# Tuning a minibinder against an archaeal oxidase-family protein

The starting design was an 89-residue helical minibinder, and its target was a pyridoxamine 5'-phosphate oxidase family protein from a Candidatus Bathyarchaeota archaeon.

Target sequence: MSPYKLPWMSEKEINELLDNQLMSRIAFIGDDYPYLIPFRYIRLDDSLYFHFTDYGKKMRLLNKDNRVCVQIESYAPDLSSYNFVSLRGSLEKVEAEKEKKRAVDKFYETGKEGISINFLAAHGFDPSEGWDAFKREDLVIMKLVDIVERVGLKGPD

Starting binder sequence: SYQDARAIYVLYFFLAIEAEADLAGPEDLPVDDIRKDIRLFERLLEASERALRAAEEEGIDEETKETYRGGIELSKEALEELRELLAAA

Modelled complex:
Amino acid sequence: MSPYKLPWMSEKEINELLDNQLMSRIAFIGDDYPYLIPFRYIRLDDSLYFHFTDYGKKMRLLNKDNRVCVQIESYAPDLSSYNFVSLRGSLEKVEAEKEKKRAVDKFYETGKEGISINFLAAHGFDPSEGWDAFKREDLVIMKLVDIVERVGLKGPD
Amino acid sequence: SYQDARAIYVLYFFLAIEAEADLAGPEDLPVDDIRKDIRLFERLLEASERALRAAEEEGIDEETKETYRGGIELSKEALEELRELLAAA
Repeated sequence: MSPYKLPWMSEKEINELLDNQLMSRIAFIGDDYPYLIPFRYIRLDDSLYFHFTDYGKKMRLLNKDNRVCVQIESYAPDLSSYNFVSLRGSLEKVEAEKEKKRAVDKFYETGKEGISINFLAAHGFDPSEGWDAFKREDLVIMKLVDIVERVGLKGPD
Repeated sequence: SYQDARAIYVLYFFLAIEAEADLAGPEDLPVDDIRKDIRLFERLLEASERALRAAEEEGIDEETKETYRGGIELSKEALEELRELLAAA
């Protein structure tokens, strides 16, 4: 008797999910048990970025082992539709100032509407408040790199 | 503008989630983390108040304004707890 397997998401379906969600969950390698908390993310150039404080438990865990699993999902409350993507890789701090500013600008712009949108209107906006807040709080931008697993599953058609 | 105030609120709100997870956890917080968290929740309080004022000025719906009132109350509760922890350290 063969078990029924959930359908794999196509590459297009995975990209659509990643482009349209706000929240992720990051599982860290813990000292004893896994550590899992939610983080907001943005997507630039097919990479996932997160903003963190530069202190706290997540940073202490990452200093020991920076491998993580990131999950992003979408579902209807009655489960008539559901999709989820799991990404296994490593979190690295972004050091390049231009790359940090691009990410911060994206976090700020998407925070205005609370919606992750692929097509931002091409018009002038002043992201200086977001960048100023980022600098004032000594925040870090983390990037998911060295992805070793990228799996998307969805509910049956 | 309300959109700018919202964006700043959203930034601090998600930073506060990780701080709340640490605060609710079993491990004692280092003193330096407590001090940093106090500043963080002071910023969330300010951002929540700014977002509420901007929402009132621009006629934003009551459910959304209740979110910012919640952020104000969350921040005040967190600050009380953190200040007690700092005094005990």

All structures and binding outcomes here were computed, and none was measured.

The binder's first helix made most of the contacts. Its early turns lay against target Y108 and G111 to E113, and its later turns crossed target strands carrying P38 to R40 and H51 to F52. The second helix met the target loop around D54 and Y55. Each round changed the parent, meaning the best design up to that point.

## Round 1: V10T/E27M/D37V

Binder V10 rested on target R40 and G111, E27 grazed target K57 and R60, and D37 hydrogen-bonded to target Y55. With these changes, binding would probably have been severely compromised.

T10 kept only target G111, M27 found no stable partner, and V37 touched target Y55 without the hydrogen bond. Any of these losses could have contributed.

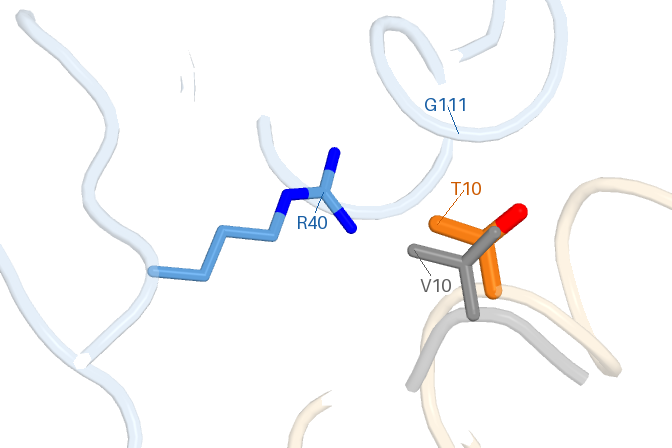
V10T beside target R40 and G111, with the old side chain gray, the new one orange and target residues blue. Each close-up shows one of several predicted models, with close polar atoms joined by dashes; only those that persist from model to model count as bonds in the text.

## Round 2: E18N/K36V

Binder E18 hydrogen-bonded to target T53 and formed a salt bridge with target K58, while K36 paired with target D54. Applied to the parent, the changes were predicted to strongly disfavor binding.

N18 retained only target F39, and V36 only target Y55. Asparagine was probably too short to reach glutamate's partners, although the lost salt bridge at position 36 may also have mattered.

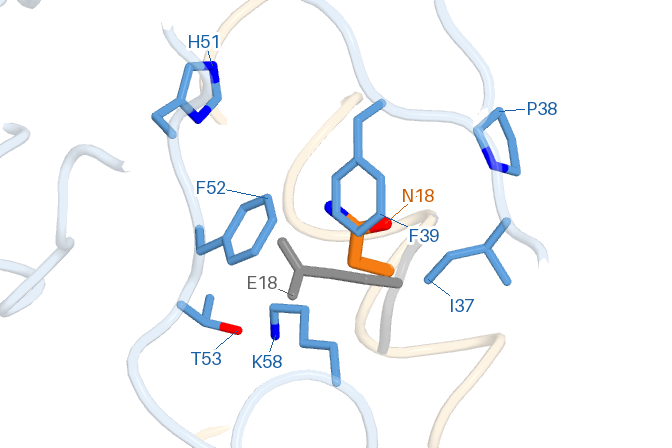
E18N with target F39, T53 and K58.

## Round 3: V10R/F14M/R50W

Binder V10 and F14 flanked target R40, with F14 also against target M23, and R50 paired with target E129. Once these changes were introduced, binding was expected to weaken.

R10 hydrogen-bonded to the backbone of target G111, M14 added target F39, and W50 traded the salt bridge for packing on target H123 and F125. Placing an arginine near target R40 may have been costly, but it was not tested alone.

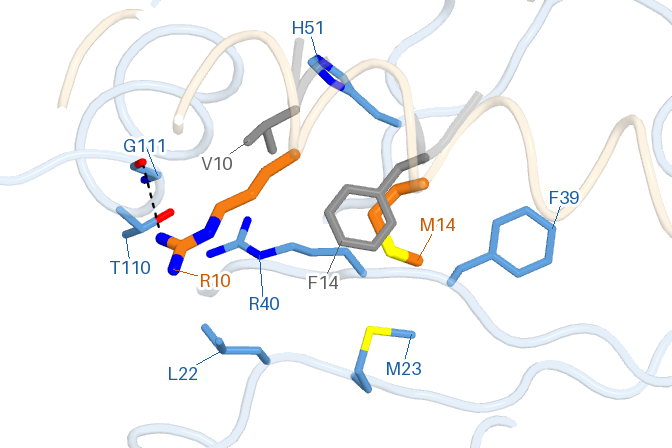
F14M and V10R with target M23, F39, R40 and G111.

## Round 4: A7K

Binder A7 nestled against target Y108, G111 and K112. Modeling suggested that, upon A7K, the binder lost a great deal of affinity.

The variant could not be placed reliably on the target. A long, charged side chain probably had no room where alanine's methyl group had fitted.

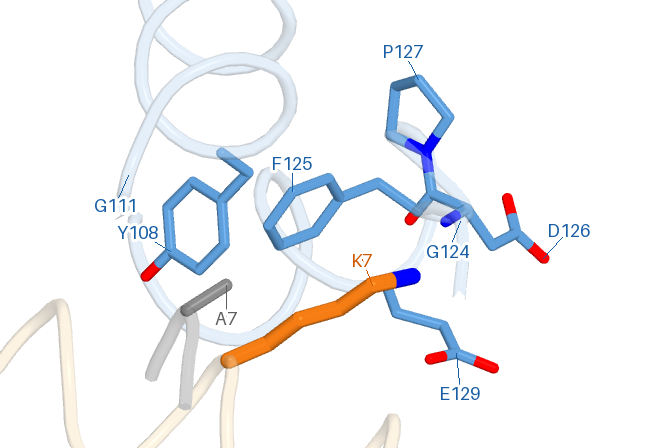
A7K with target Y108, G111 and F125.

## Round 5: L40M

Binder L40, in the second helix, only brushed target Y55. Following L40M, the binder was predicted to bind about as tightly as the parent, which was kept.

M40 made glancing contact with target T53 and Y55. A flexible side chain of similar size apparently made little difference here.

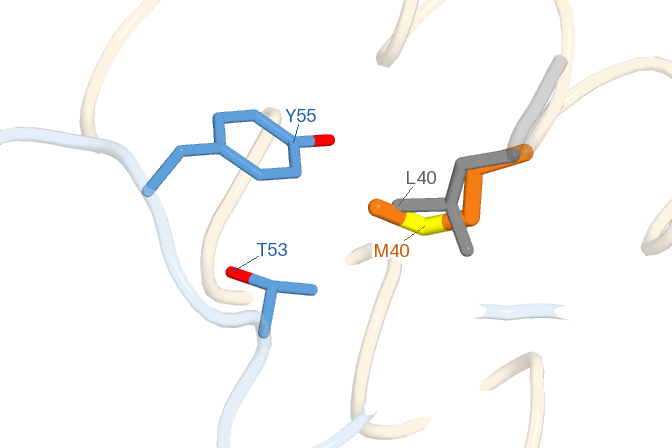
L40M near target T53 and Y55.

## Round 6: A7I/K36A/R43K

Binder A7 sat against target Y108, G111 and K112, and K36 paired with target D54. R43 paired with target E137 but lay near the like-charged target R136. Set against the parent, the variant was inferior in predicted binding.

I7 kept alanine's neighbors, A36 lost its salt bridge, and K43 had no lasting contact. Crowding at position 7 and the missing charge pairs were both plausible causes.

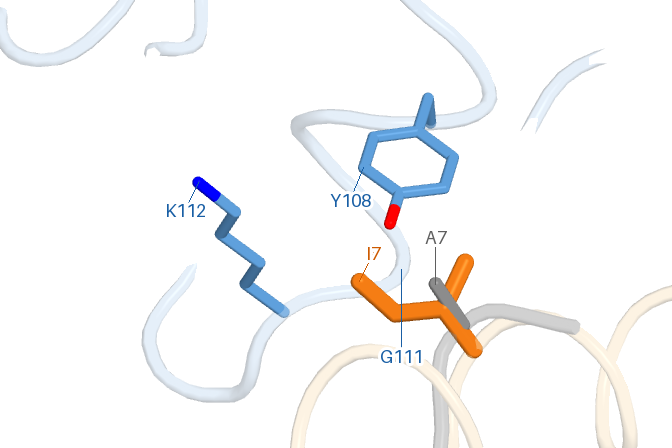
A7I against target Y108, G111 and K112.

## Round 7: L15E

Binder L15 packed against target H51, F52, T53 and L139. With glutamate in its place, binding would probably have improved, and L15E became the parent.

E15 stayed against target T53 and formed a salt bridge with target R136. The binder shifted, bringing its L11 onto target A133 and F134. The site had looked hydrophobic, but pairing with the nearby arginine, together with the new seating, seemingly outweighed the lost packing.

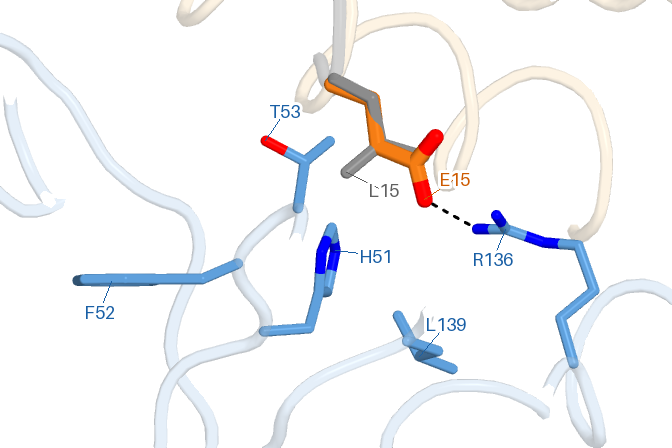
L15E among target H51, T53, R136 and L139.

## Round 8: F14Y

In the new parent, binder F14 touched target M23, F39, R40 and F119. Applied to this design, F14Y was computed to be roughly neutral for binding and was not kept.

The pose moved, and Y14 retained target M23 and R40. Losing the aromatic neighbors at no clear cost suggested that they contributed little.

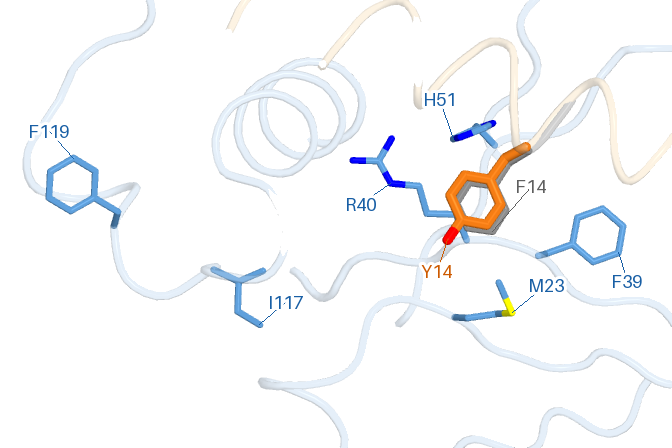
F14Y with target M23, F39, R40 and F119.

## Round 9: F41L/S75W

Neither binder F41, in the second helix, nor S75, in the third, consistently touched the target. With both changes introduced, binding was expected to weaken sharply.

The new residues made no stable contact either, while binder L11 lost target A133 and I17 lost target P38. The contacts did not explain so large a drop, though disturbed packing within the binder was one possibility.

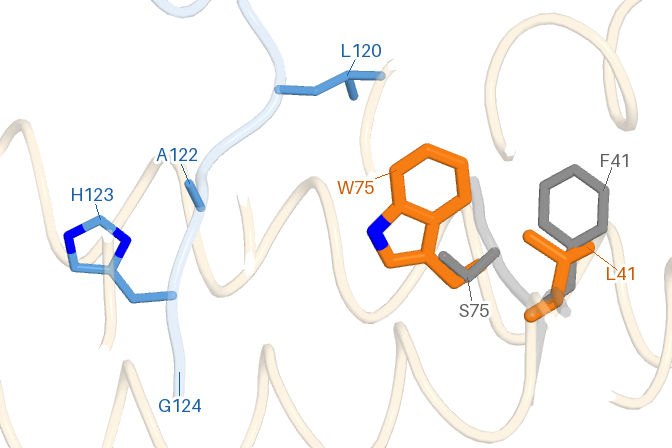
S75W and F41L, shown with target L120, A122, H123 and G124.

## Round 10: L44F

Binder L44 had no regular partner on the target. Modeling suggested that the binder retained its affinity upon L44F, and the parent stood.

The pose shifted, but F44 also stayed clear of the target, so the larger ring apparently added nothing.

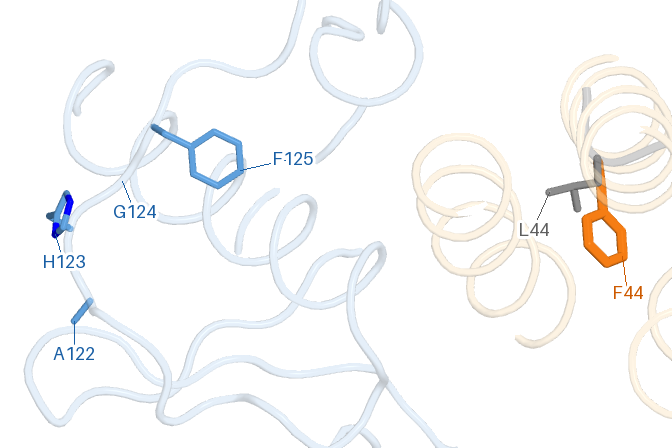
L44F, shown with target A122 to F125.

## Round 11: L11F/E18Q

Binder L11 touched target H51, A133 and F134. E18 lay on target F39 and F52, hydrogen-bonded to target T53 and paired with target K58. Following these changes, the binder was predicted to bind more tightly, and both were carried forward.

In a shifted pose, F11 sat among target H51, F107 and F134, a setting suited to an aromatic ring. Q18 kept the bonds to target T53, replaced the salt bridge to target K58 with a hydrogen bond, and reached the backbone of target H51. Glutamine has glutamate's length but can also donate hydrogen bonds. Either change, or both, could have produced the gain.

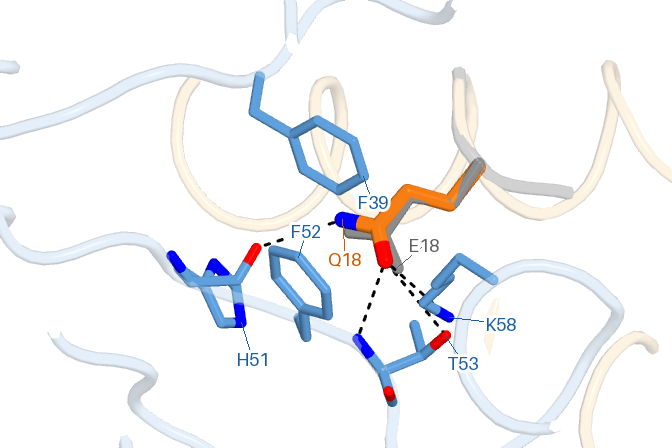
E18Q with target F39, H51, F52, T53 and K58.

## Round 12: I8V/F14D/A21Y

Binder I8 leaned on target F134, F14 lay on target M23 and R40, and A21 only skimmed target Y35 and I37. Compared with the parent, the variant was superior in predicted binding and replaced it.

D14 formed a salt bridge with target R40 and a hydrogen bond with target H51. Y21 covered target I37 and P38, while V8 largely withdrew from the target. Both charge matching and the added packing were plausible benefits, but their shares could not be separated.

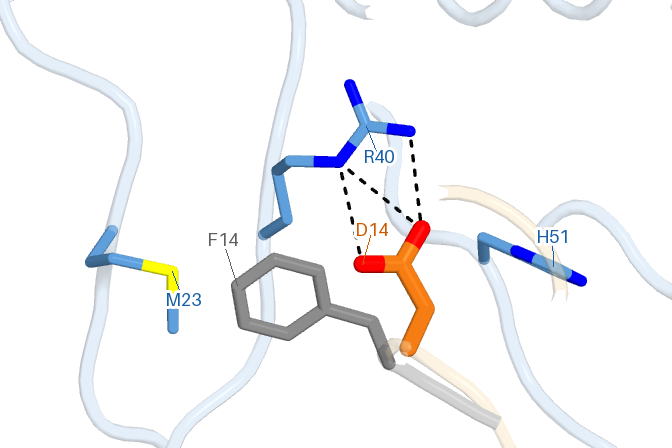
F14D with target M23, R40 and H51.

## Round 13: D37F

Binder D37 lay against target Y55 and hydrogen-bonded to it. Had phenylalanine replaced it, binding would probably have been compromised.

F37 touched the tyrosine but could not make that bond, and the salt bridge between binder K36 and target D54 disappeared. As with valine in round 1, nonpolar contact seemed a poor substitute for aspartate's hydrogen bond.

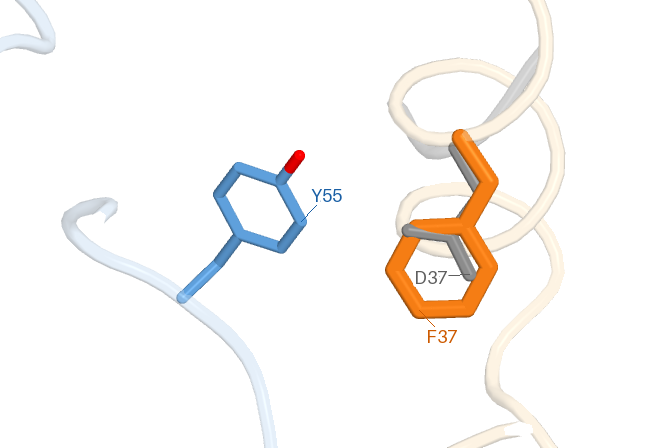
D37F beside target Y55.

## Round 14: L40F

Binder L40 still made only marginal contact with target Y55. Applied to the parent, L40F was predicted to disfavor binding heavily.

F40 packed against target T53, and the contacts gave no clear reason for the drop. Since methionine had been tolerated in an earlier parent, the rigid ring may have been too bulky for the space.

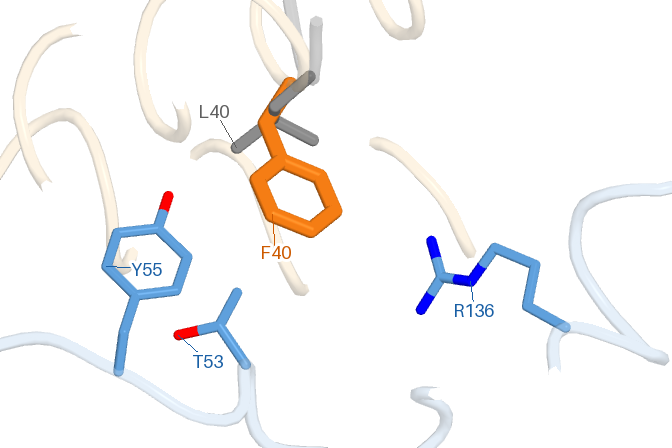
L40F near target T53, Y55 and R136.

## Round 15: V10I

Binder V10 rested on target R40. With isoleucine introduced, binding was expected to stay about the same, and valine was kept.

I10 also reached target G111, while binder D14 lost its hydrogen bond to target H51. These small differences may have offset each other.

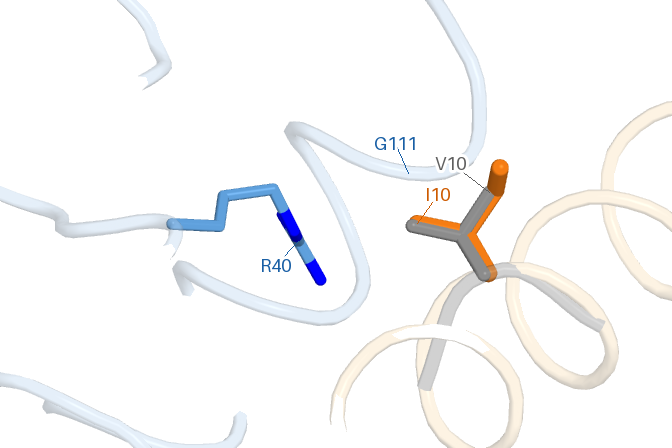
V10I beside target R40 and G111.

## Round 16: Q18M

Binder Q18 hydrogen-bonded to target H51, T53 and K58. Modeling suggested that Q18M cost the binder much of its affinity.

M18 packed on target F39, H51 and F52 but made none of those bonds. The pose shifted, and binder D14 and E15 both lost their hydrogen bonds to target H51. Together with round 2, this suggested that the site needed both reach and a polar tip.

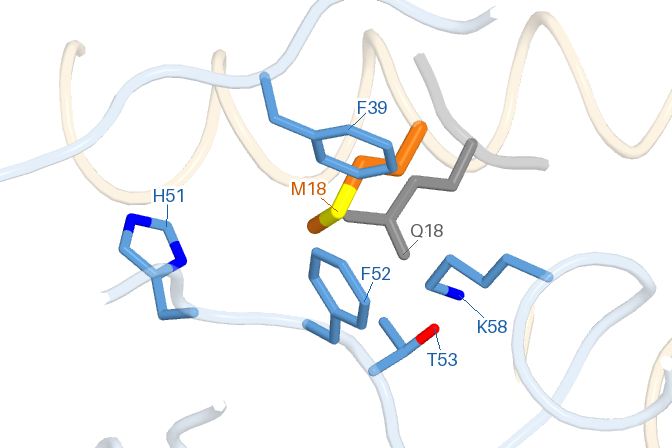
Q18M with target F39, H51, F52, T53 and K58.

## Round 17: D4Y

Binder D4 hydrogen-bonded to target Y108 but sat near the like-charged target E129. Following D4Y, the binder was predicted to bind about as tightly as the parent, which was retained.

Y4 packed on target E129 and gave up the hydrogen bond. Relief from repulsion may have balanced that loss.

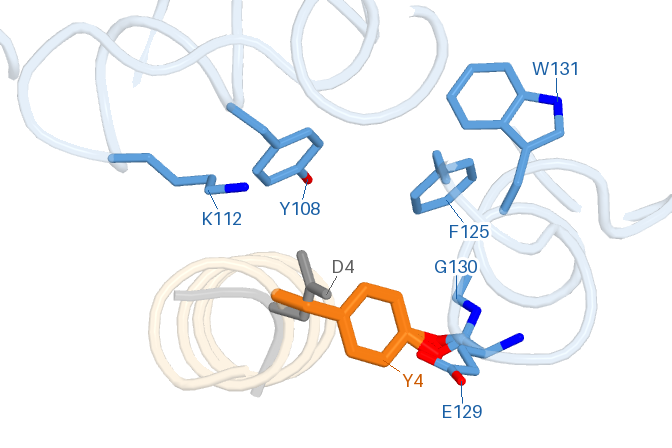
D4Y with target Y108, K112 and E129.

## The resulting design

The best design was the round 12 variant, carrying I8V/L11F/F14D/L15E/E18Q/A21Y. Its interface was modeled with confidence, and its predicted binding was far better than that of the starting design.

Final binder sequence: SYQDARAVYVFYFDEAIQAEYDLAGPEDLPVDDIRKDIRLFERLLEASERALRAAEEEGIDEETKETYRGGIELSKEALEELRELLAAA

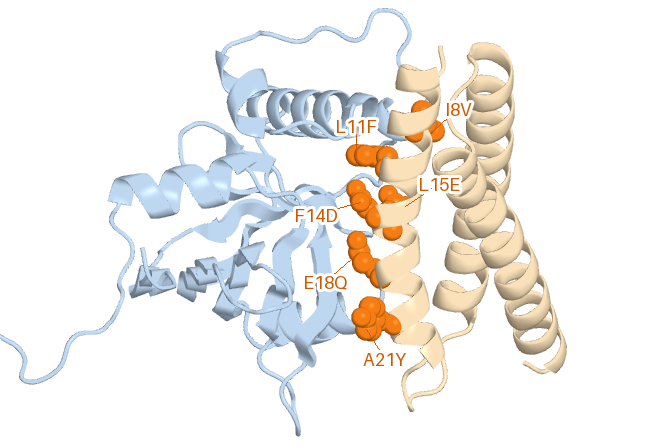
The whole final complex, with the target pale blue, the binder pale orange and side chains that differ from the start as orange spheres.

## What the predictions favored

The first helix carried the interface, and the predictions favored polar residues at its center. These were an acid at binder position 15 for target R136, an acid at 14 for target R40 and H51, and a long hydrogen-bonding side chain at 18 for target H51, T53 and K58. Aromatic residues flanked them, with F11 against target F107 and F134 and Y21 over target I37 and P38. Of the retained changes, only L15E was tested alone.

Elsewhere, the models favored a small residue at binder position 7, facing target Y108 and G111, and valine or isoleucine at 10. On the second helix, they supported keeping D37 for target Y55 and, less certainly, K36 for target D54.

The predictions argued against bulk at position 7, a rigid ring at 40, and nonpolar replacements at 18 or 37. Even changes away from the interface could be costly, as F41L/S75W suggested.